The target was a bacterial 4a-hydroxytetrahydrobiopterin dehydratase, with the sequence: MEVIPIEQLENYLADMKHWFIEGSSITKNYVFPNFKDAISFVNKIADLAEKENHHPDIKIFNYRNVTISLSTHSAGGVTEKDINFAKSVDSLY

The starting binder was a nanobody (VHH), with the sequence: QVQLVESGGGLVQVGGSLRLSCVVSGSNFSRAIVGWYRQAPGKRREMVADITSEDIINYAGSVKGRFTISRDNAKKTSYLQMNNVKPEDTGVYYCRLMYLLSYWGQGTQVTVSS

The site on the target comprised helical residues I6, E10, L13 and A14, strand residues F20, I21, E22, N29, V31, F61, R64 and N65, and loop residues K17, H18, W19 and N62. Initially, the nanobody's CDR3 lay along the target's F20–E22 strand, CDR1 reached H18, and CDR2 met K17, H18, N62 and N65. Both chains are numbered sequentially, without an antibody numbering scheme.

All structures and binding effects described here were computed, and none was measured. Each round was compared with the parent, the best design up to that point.

Round 1 combined I33→S/L101→F. In the parent, I33 of CDR1 rested against the target's H18, and L101 of CDR3 against its I21. The predicted effect was strongly negative, and the variant could not be placed reliably on the target. Lost nonpolar surface at 33 or a bulky ring at 101 could have been responsible, but the two were not separated.

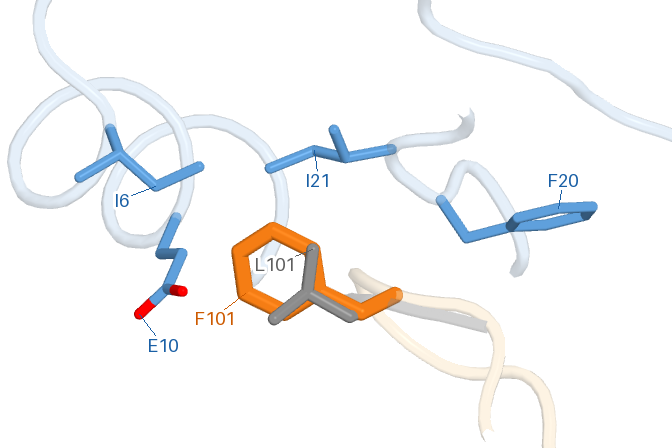
L101→F, laid onto the parent's pose near I6, E10, F20 and I21, with the old side chain gray, the new one orange and target residues blue. In every panel, a dashed line is a polar contact in that particular model; the text follows the consensus of the predictions, so the two can differ.

In round 2, L100→K replaced a CDR3 leucine that packed against the target's L13 and formed a main-chain hydrogen bond with its I21. This was predicted to weaken binding greatly, and no dependable pose emerged. A flexible, charged side chain was probably a poor partner for L13, even with the acidic E10 nearby.

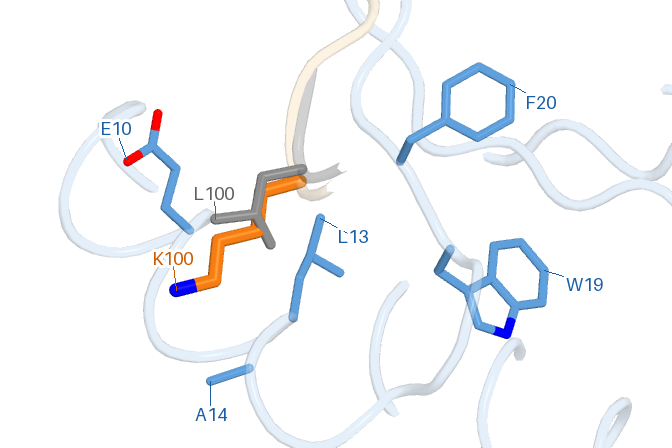
L100→K beside target residues E10, L13, A14, W19 and F20.

Round 3 exchanged the same leucine, with its contacts to L13 and I21, through L100→R. The predicted effect was negative. Arginine kept the main-chain bond but lay against the target's A14 instead of L13, and the binder's S53 lost its hydrogen bond to H18. Poorer nonpolar packing was a likely cause, although the contacts did not explain why arginine cost less than lysine.

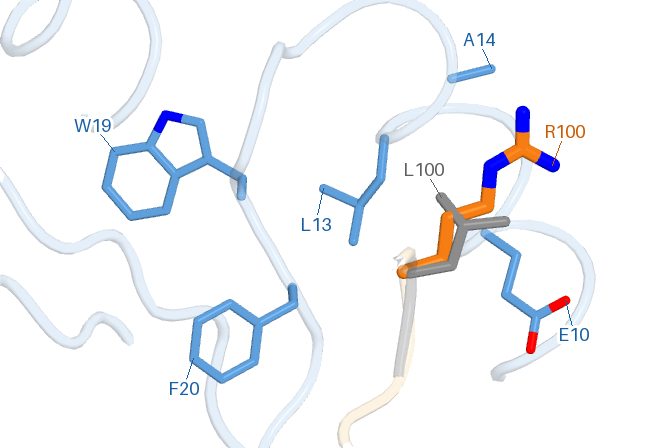
L100→R with the target's E10, L13, A14, W19 and F20.

The substitution in round 4, R96→G, removed the CDR3 side chain that formed a salt bridge with the target's E22. Binding was predicted to be much weaker, and the model settled on no clear arrangement. Glycine offers no charge and makes the backbone more flexible, either of which may have loosened the loop's hold on the strand.

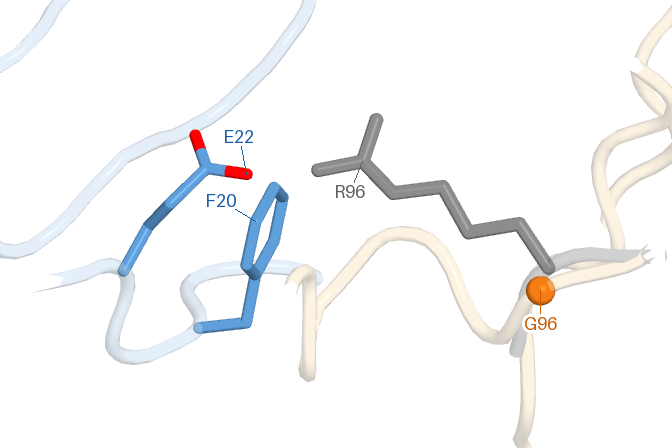
R96→G, superimposed on the parent's pose, near the target's F20 and E22.

Round 5 tested L100→Y, again at the leucine facing the target's L13 and bonded to I21. The predicted effect was large and negative, with the binder's position left uncertain. Tyrosine is largely nonpolar, so the result suggested that shape mattered too: a long, rigid ring may not fit between the helix and the strand.

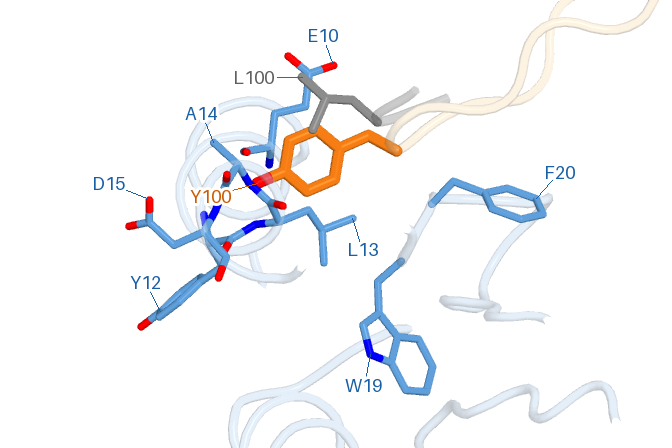
L100→Y, laid onto the parent's pose, among the target's E10, Y12, L13, A14, D15, W19 and F20.

In round 6, I57→T altered a CDR2 residue that only grazed the target's R64. The predicted effect was essentially neutral, and the parent was retained. Threonine made no lasting contact with the target, consistent with a peripheral position that contributed little.

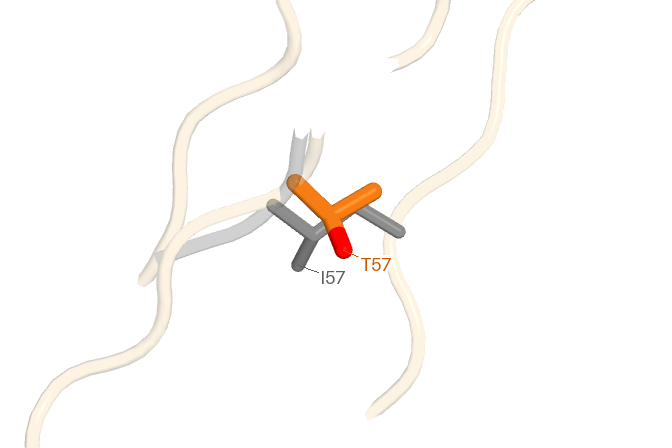
I57→T, with no target residue near enough to be drawn.

Round 7 introduced R96→Y at the arginine paired with the target's E22. It was predicted to weaken binding sharply and yielded no trustworthy pose. Since a large aromatic residue had fared as poorly as glycine, the lost positive charge was the simplest explanation for both.

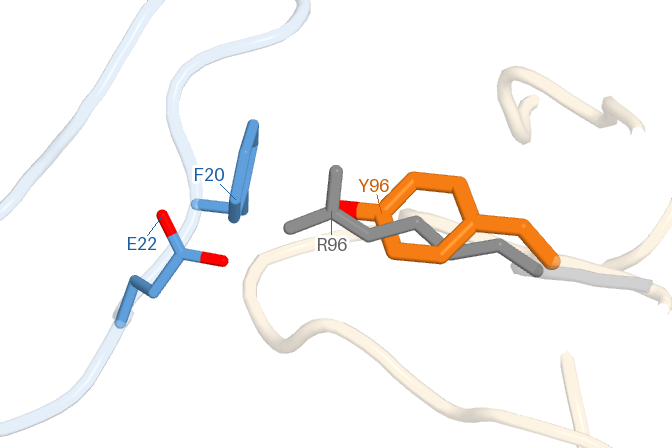
R96→Y, placed on the parent's pose, beside the target's F20 and E22.

In round 8, N58→Y replaced the CDR2 asparagine that hydrogen-bonded to the target's N65. The predicted effect was strongly negative, and the complex was poorly defined. Tyrosine carries its polar group much farther from the backbone and probably could not reproduce the short reach of the amide.

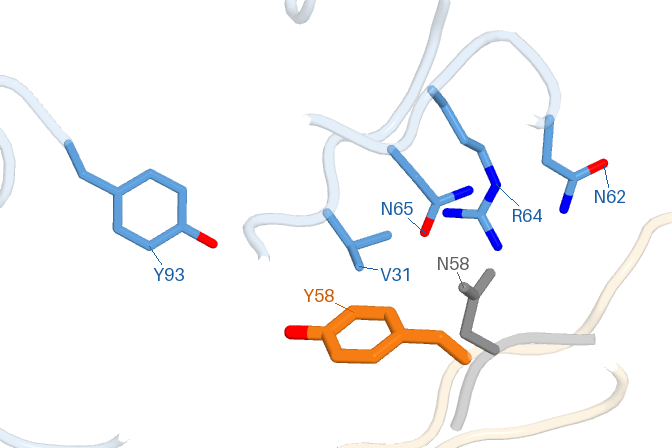
N58→Y near target residues V31, N62, R64, N65 and Y93.

Round 9 paired T52→Q/L100→V. T52 of CDR2 had only brushed the target's H18, while L100 contacted L13 and I21. Together they were predicted to weaken binding. Q52 packed against H18 and bonded to the backbone of N29, V100 touched E10 and L13 while keeping the I21 bond, and the binder's I56 met V31. However, the binder's S53 and E54 lost their hydrogen bonds to H18, and E54 its salt bridge with K17. These losses may have outweighed the gains, though neither substitution could be blamed individually.

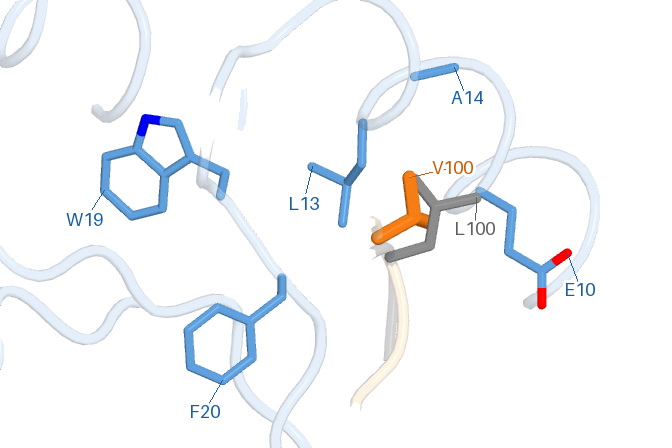
L100→V with the target's E10, L13, A14, W19 and F20.

Round 10 made two CDR2 changes, E54→A/N58→L. E54 had packed and ion-paired with the target's K17 and bonded to H18, and N58 had bonded to N65. Predicted binding weakened severely, and no convincing pose remained. Neither replacement has a side chain capable of hydrogen bonding, which probably left the loop mismatched to this polar surface.

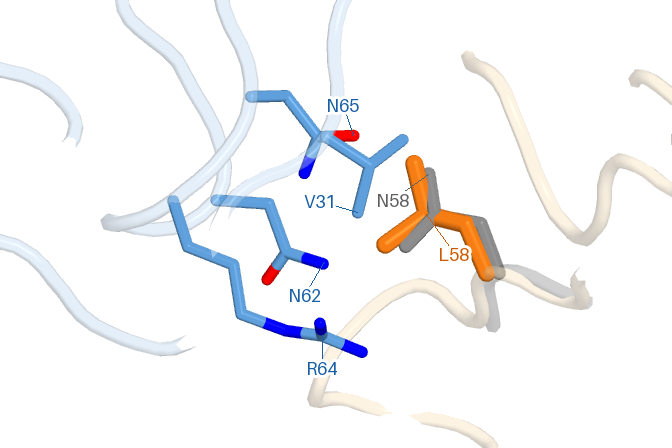
N58→L beside the target's V31, N62, R64 and N65.

In round 11, S53→G/Y59→F changed a serine bonded to the target's H18 and a tyrosine whose backbone bonded to N62. The predicted effect was negative. G53 had no persistent contact and F59 only skimmed N62, although the binder's N58 gained a hydrogen bond to R64. Phenylalanine has the same backbone as tyrosine, so the loss of the N62 bond hinted that CDR2 had shifted, through either substitution or both.

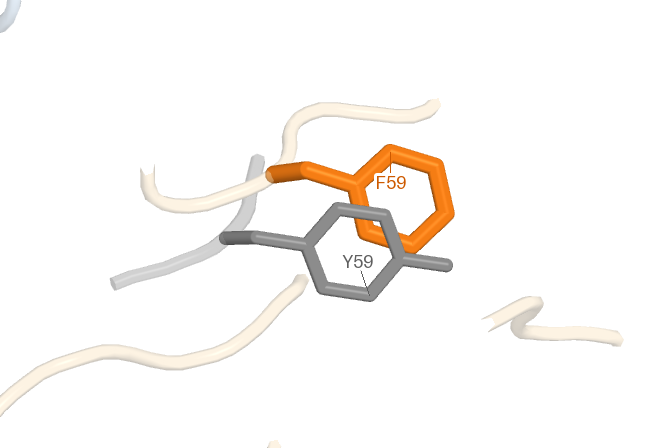
Y59→F, with no target residue close enough to appear.

Round 12 applied E54→Y to the glutamate that engaged the target's K17 and H18. This was predicted to weaken binding considerably, leaving the docking unresolved. A neutral ring cannot form a salt bridge, which suggested that this basic part of the target favored an acidic partner, although added bulk may also have mattered.

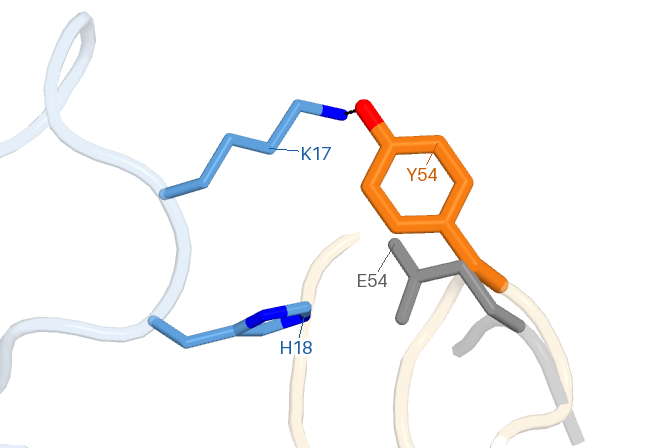
E54→Y next to the target's K17 and H18.

In round 13, L100→I exchanged the leucine contacting the target's L13 and I21 for its isomer. The substitution was predicted to strengthen binding, and the variant became the parent. I100 preserved the main-chain bond to I21 and packed against E10 and A14 as well as L13. Branching nearer the backbone appeared to fit the helix face better without adding volume or charge, and it may also have favored a strand-like conformation.

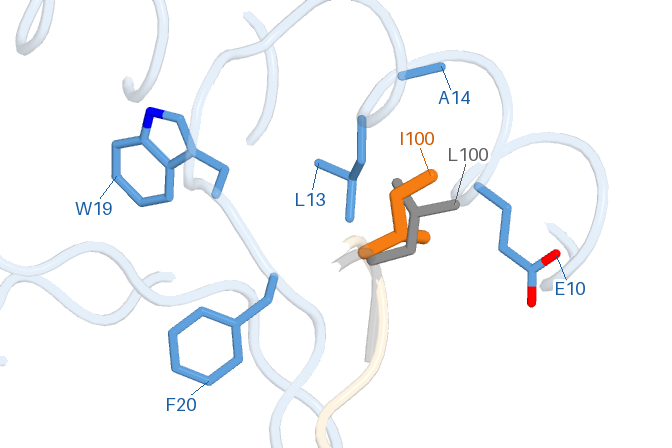
L100→I among target residues E10, L13, A14, W19 and F20.

Round 14 combined E54→Y/N58→T. In the new parent, E54 still paired with the target's K17 and bonded to H18, and N58 bonded to both N62 and N65. The predicted effect was strongly negative, with no reliable placement of the binder. E54→Y alone had behaved similarly in the earlier parent, so little could be inferred about threonine at 58.

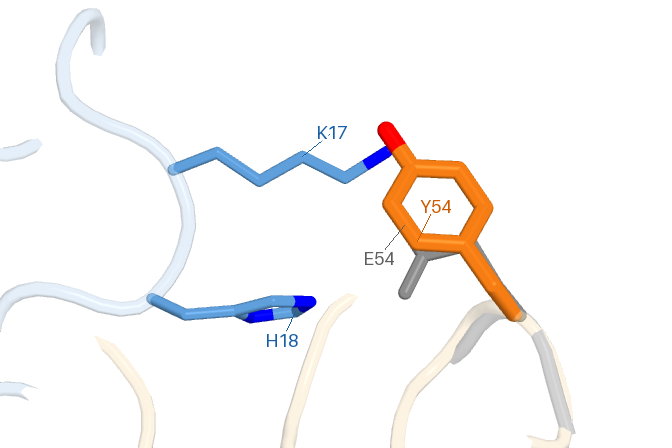
E54→Y, overlaid on the parent's pose, near the target's K17 and H18.

Round 15 tested N58→E, replacing the amide bonded to the target's N62 and N65 with a longer, acidic side chain. Binding was predicted to weaken greatly. Yet E58 kept both hydrogen bonds, packed against N65 and formed a salt bridge with R64. These contacts did not account for the outcome, and they showed that an added ion pair need not improve a design.

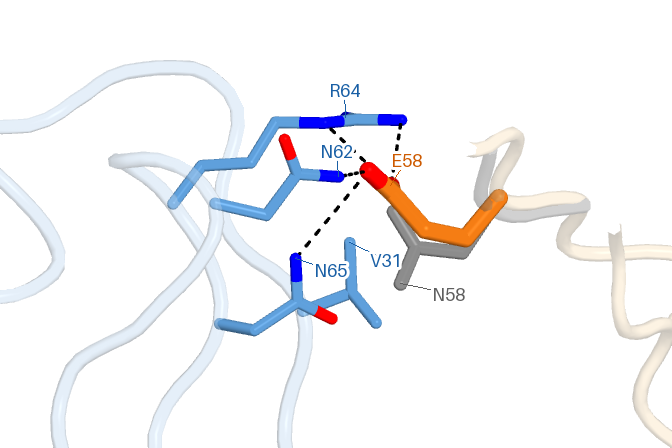
N58→E with the target's V31, N62, R64 and N65.

In round 16, R31→K/S53→D changed a CDR1 arginine in marginal contact with the target's A14 and H18, and the CDR2 serine bonded to H18. The predicted effect was positive, and both substitutions joined I100 in the parent. K31 made no stable contact, while D53 maintained the bond to H18. The binder's T52 now packed against that histidine, and E54 no longer bonded to it. Extra negative charge near the target's K17 was a plausible benefit, but neither substitution was tested alone.

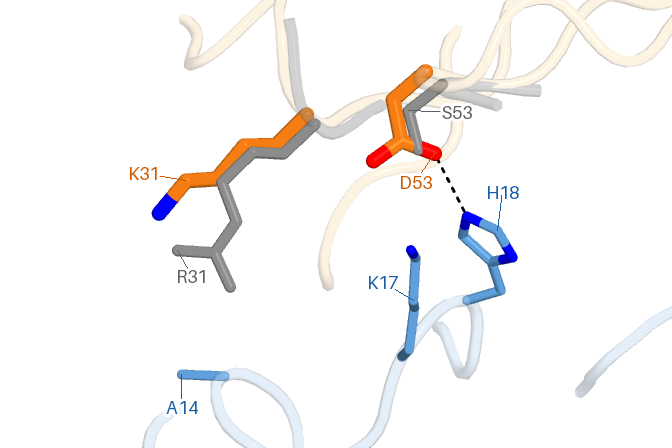
R31→K/S53→D near the target's A14, K17 and H18.

Round 17 introduced I33→T at the CDR1 residue resting on the target's H18. It was predicted to weaken binding, and the parent was kept. Threonine made only slight contact with H18, and the binder's framework K64 came close to the like-charged R64 of the target. The smaller, more polar side chain probably covered the histidine less well, in keeping with the variant that had carried serine here.

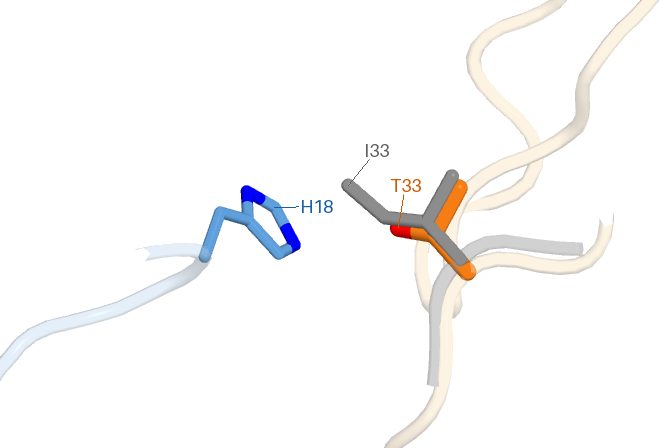
I33→T beside the target's H18.

In round 18, L101→H replaced the CDR3 leucine lying against the target's I21. The predicted effect was positive, and H101 was carried forward. Histidine retained the I21 contact, also packed against I6 and E10, and hydrogen-bonded to E10. Its compact, polar ring seemed suited to a spot where nonpolar residues bordered a carboxylate, with which the phenylalanine of round 1 could not have hydrogen-bonded. The binder's K64 again approached the target's R64, so that proximity alone was unlikely to explain round 17.

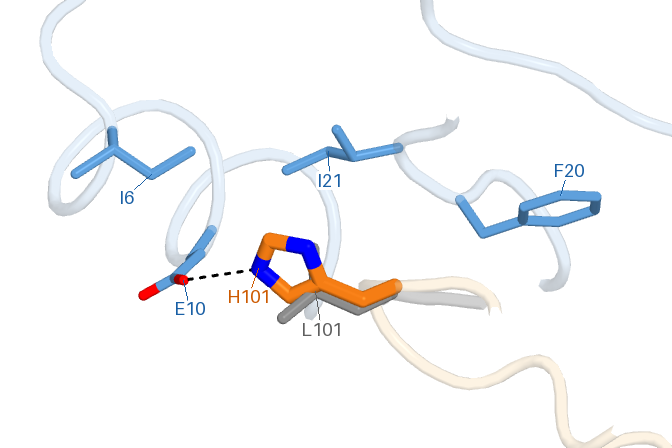
L101→H with target residues I6, E10, F20 and I21.

Round 19 applied N58→Y to this parent, in which the asparagine packed against the target's V31 and bonded to R64. The substitution was predicted to weaken binding, though less than in round 8. Tyrosine kept the V31 contact but not the hydrogen bond. The binder's M47 also lost contact with the target's F61, and the backbones of its Y59 and G61 lost their bonds to N62, suggesting that the ring had pushed this edge of the binder away.

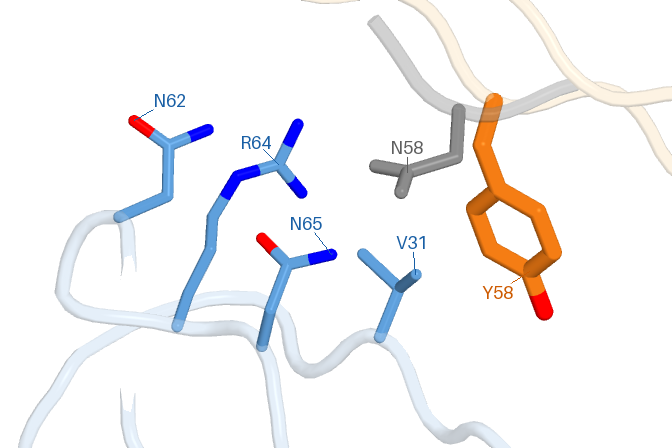
N58→Y beside the target's V31, N62, R64 and N65.

The best design overall was that of round 18, carrying R31→K/S53→D/L100→I/L101→H. It was predicted to bind far more strongly than the starting nanobody, with a confidently modelled interface.

Its sequence was: QVQLVESGGGLVQVGGSLRLSCVVSGSNFSKAIVGWYRQAPGKRREMVADITDEDIINYAGSVKGRFTISRDNAKKTSYLQMNNVKPEDTGVYYCRLMYIHSYWGQGTQVTVSS

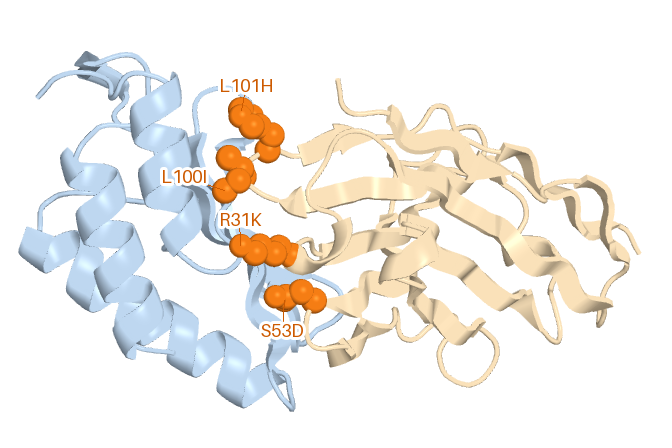
The final complex, with the target pale blue, the binder pale orange and the side chains that differ from the start as orange spheres.

Taken together, the predictions favored a CDR3 that ran along the target's F20–E22 strand, with main-chain bonds from binder positions 100 and 102 to I21, and with R96, M98 and S102 covering F20. They favored a positive side chain at 96 opposite E22, isoleucine at 100 against the E10–A14 helix face, and a compact polar ring at 101 able to bond to E10. Around the target's K17 and H18, the preferred arrangement was nonpolar bulk at 33 and glutamate at 54, with aspartate at 53 also pairing with K17 in the final model. At 58, the short, neutral asparagine did better than every alternative tried, whereas 57 tolerated threonine. The predictions argued against basic or aromatic residues at 100, loss of the charge at 96 or 54, a smaller polar residue at 33, and a bulky or acidic side chain at 58.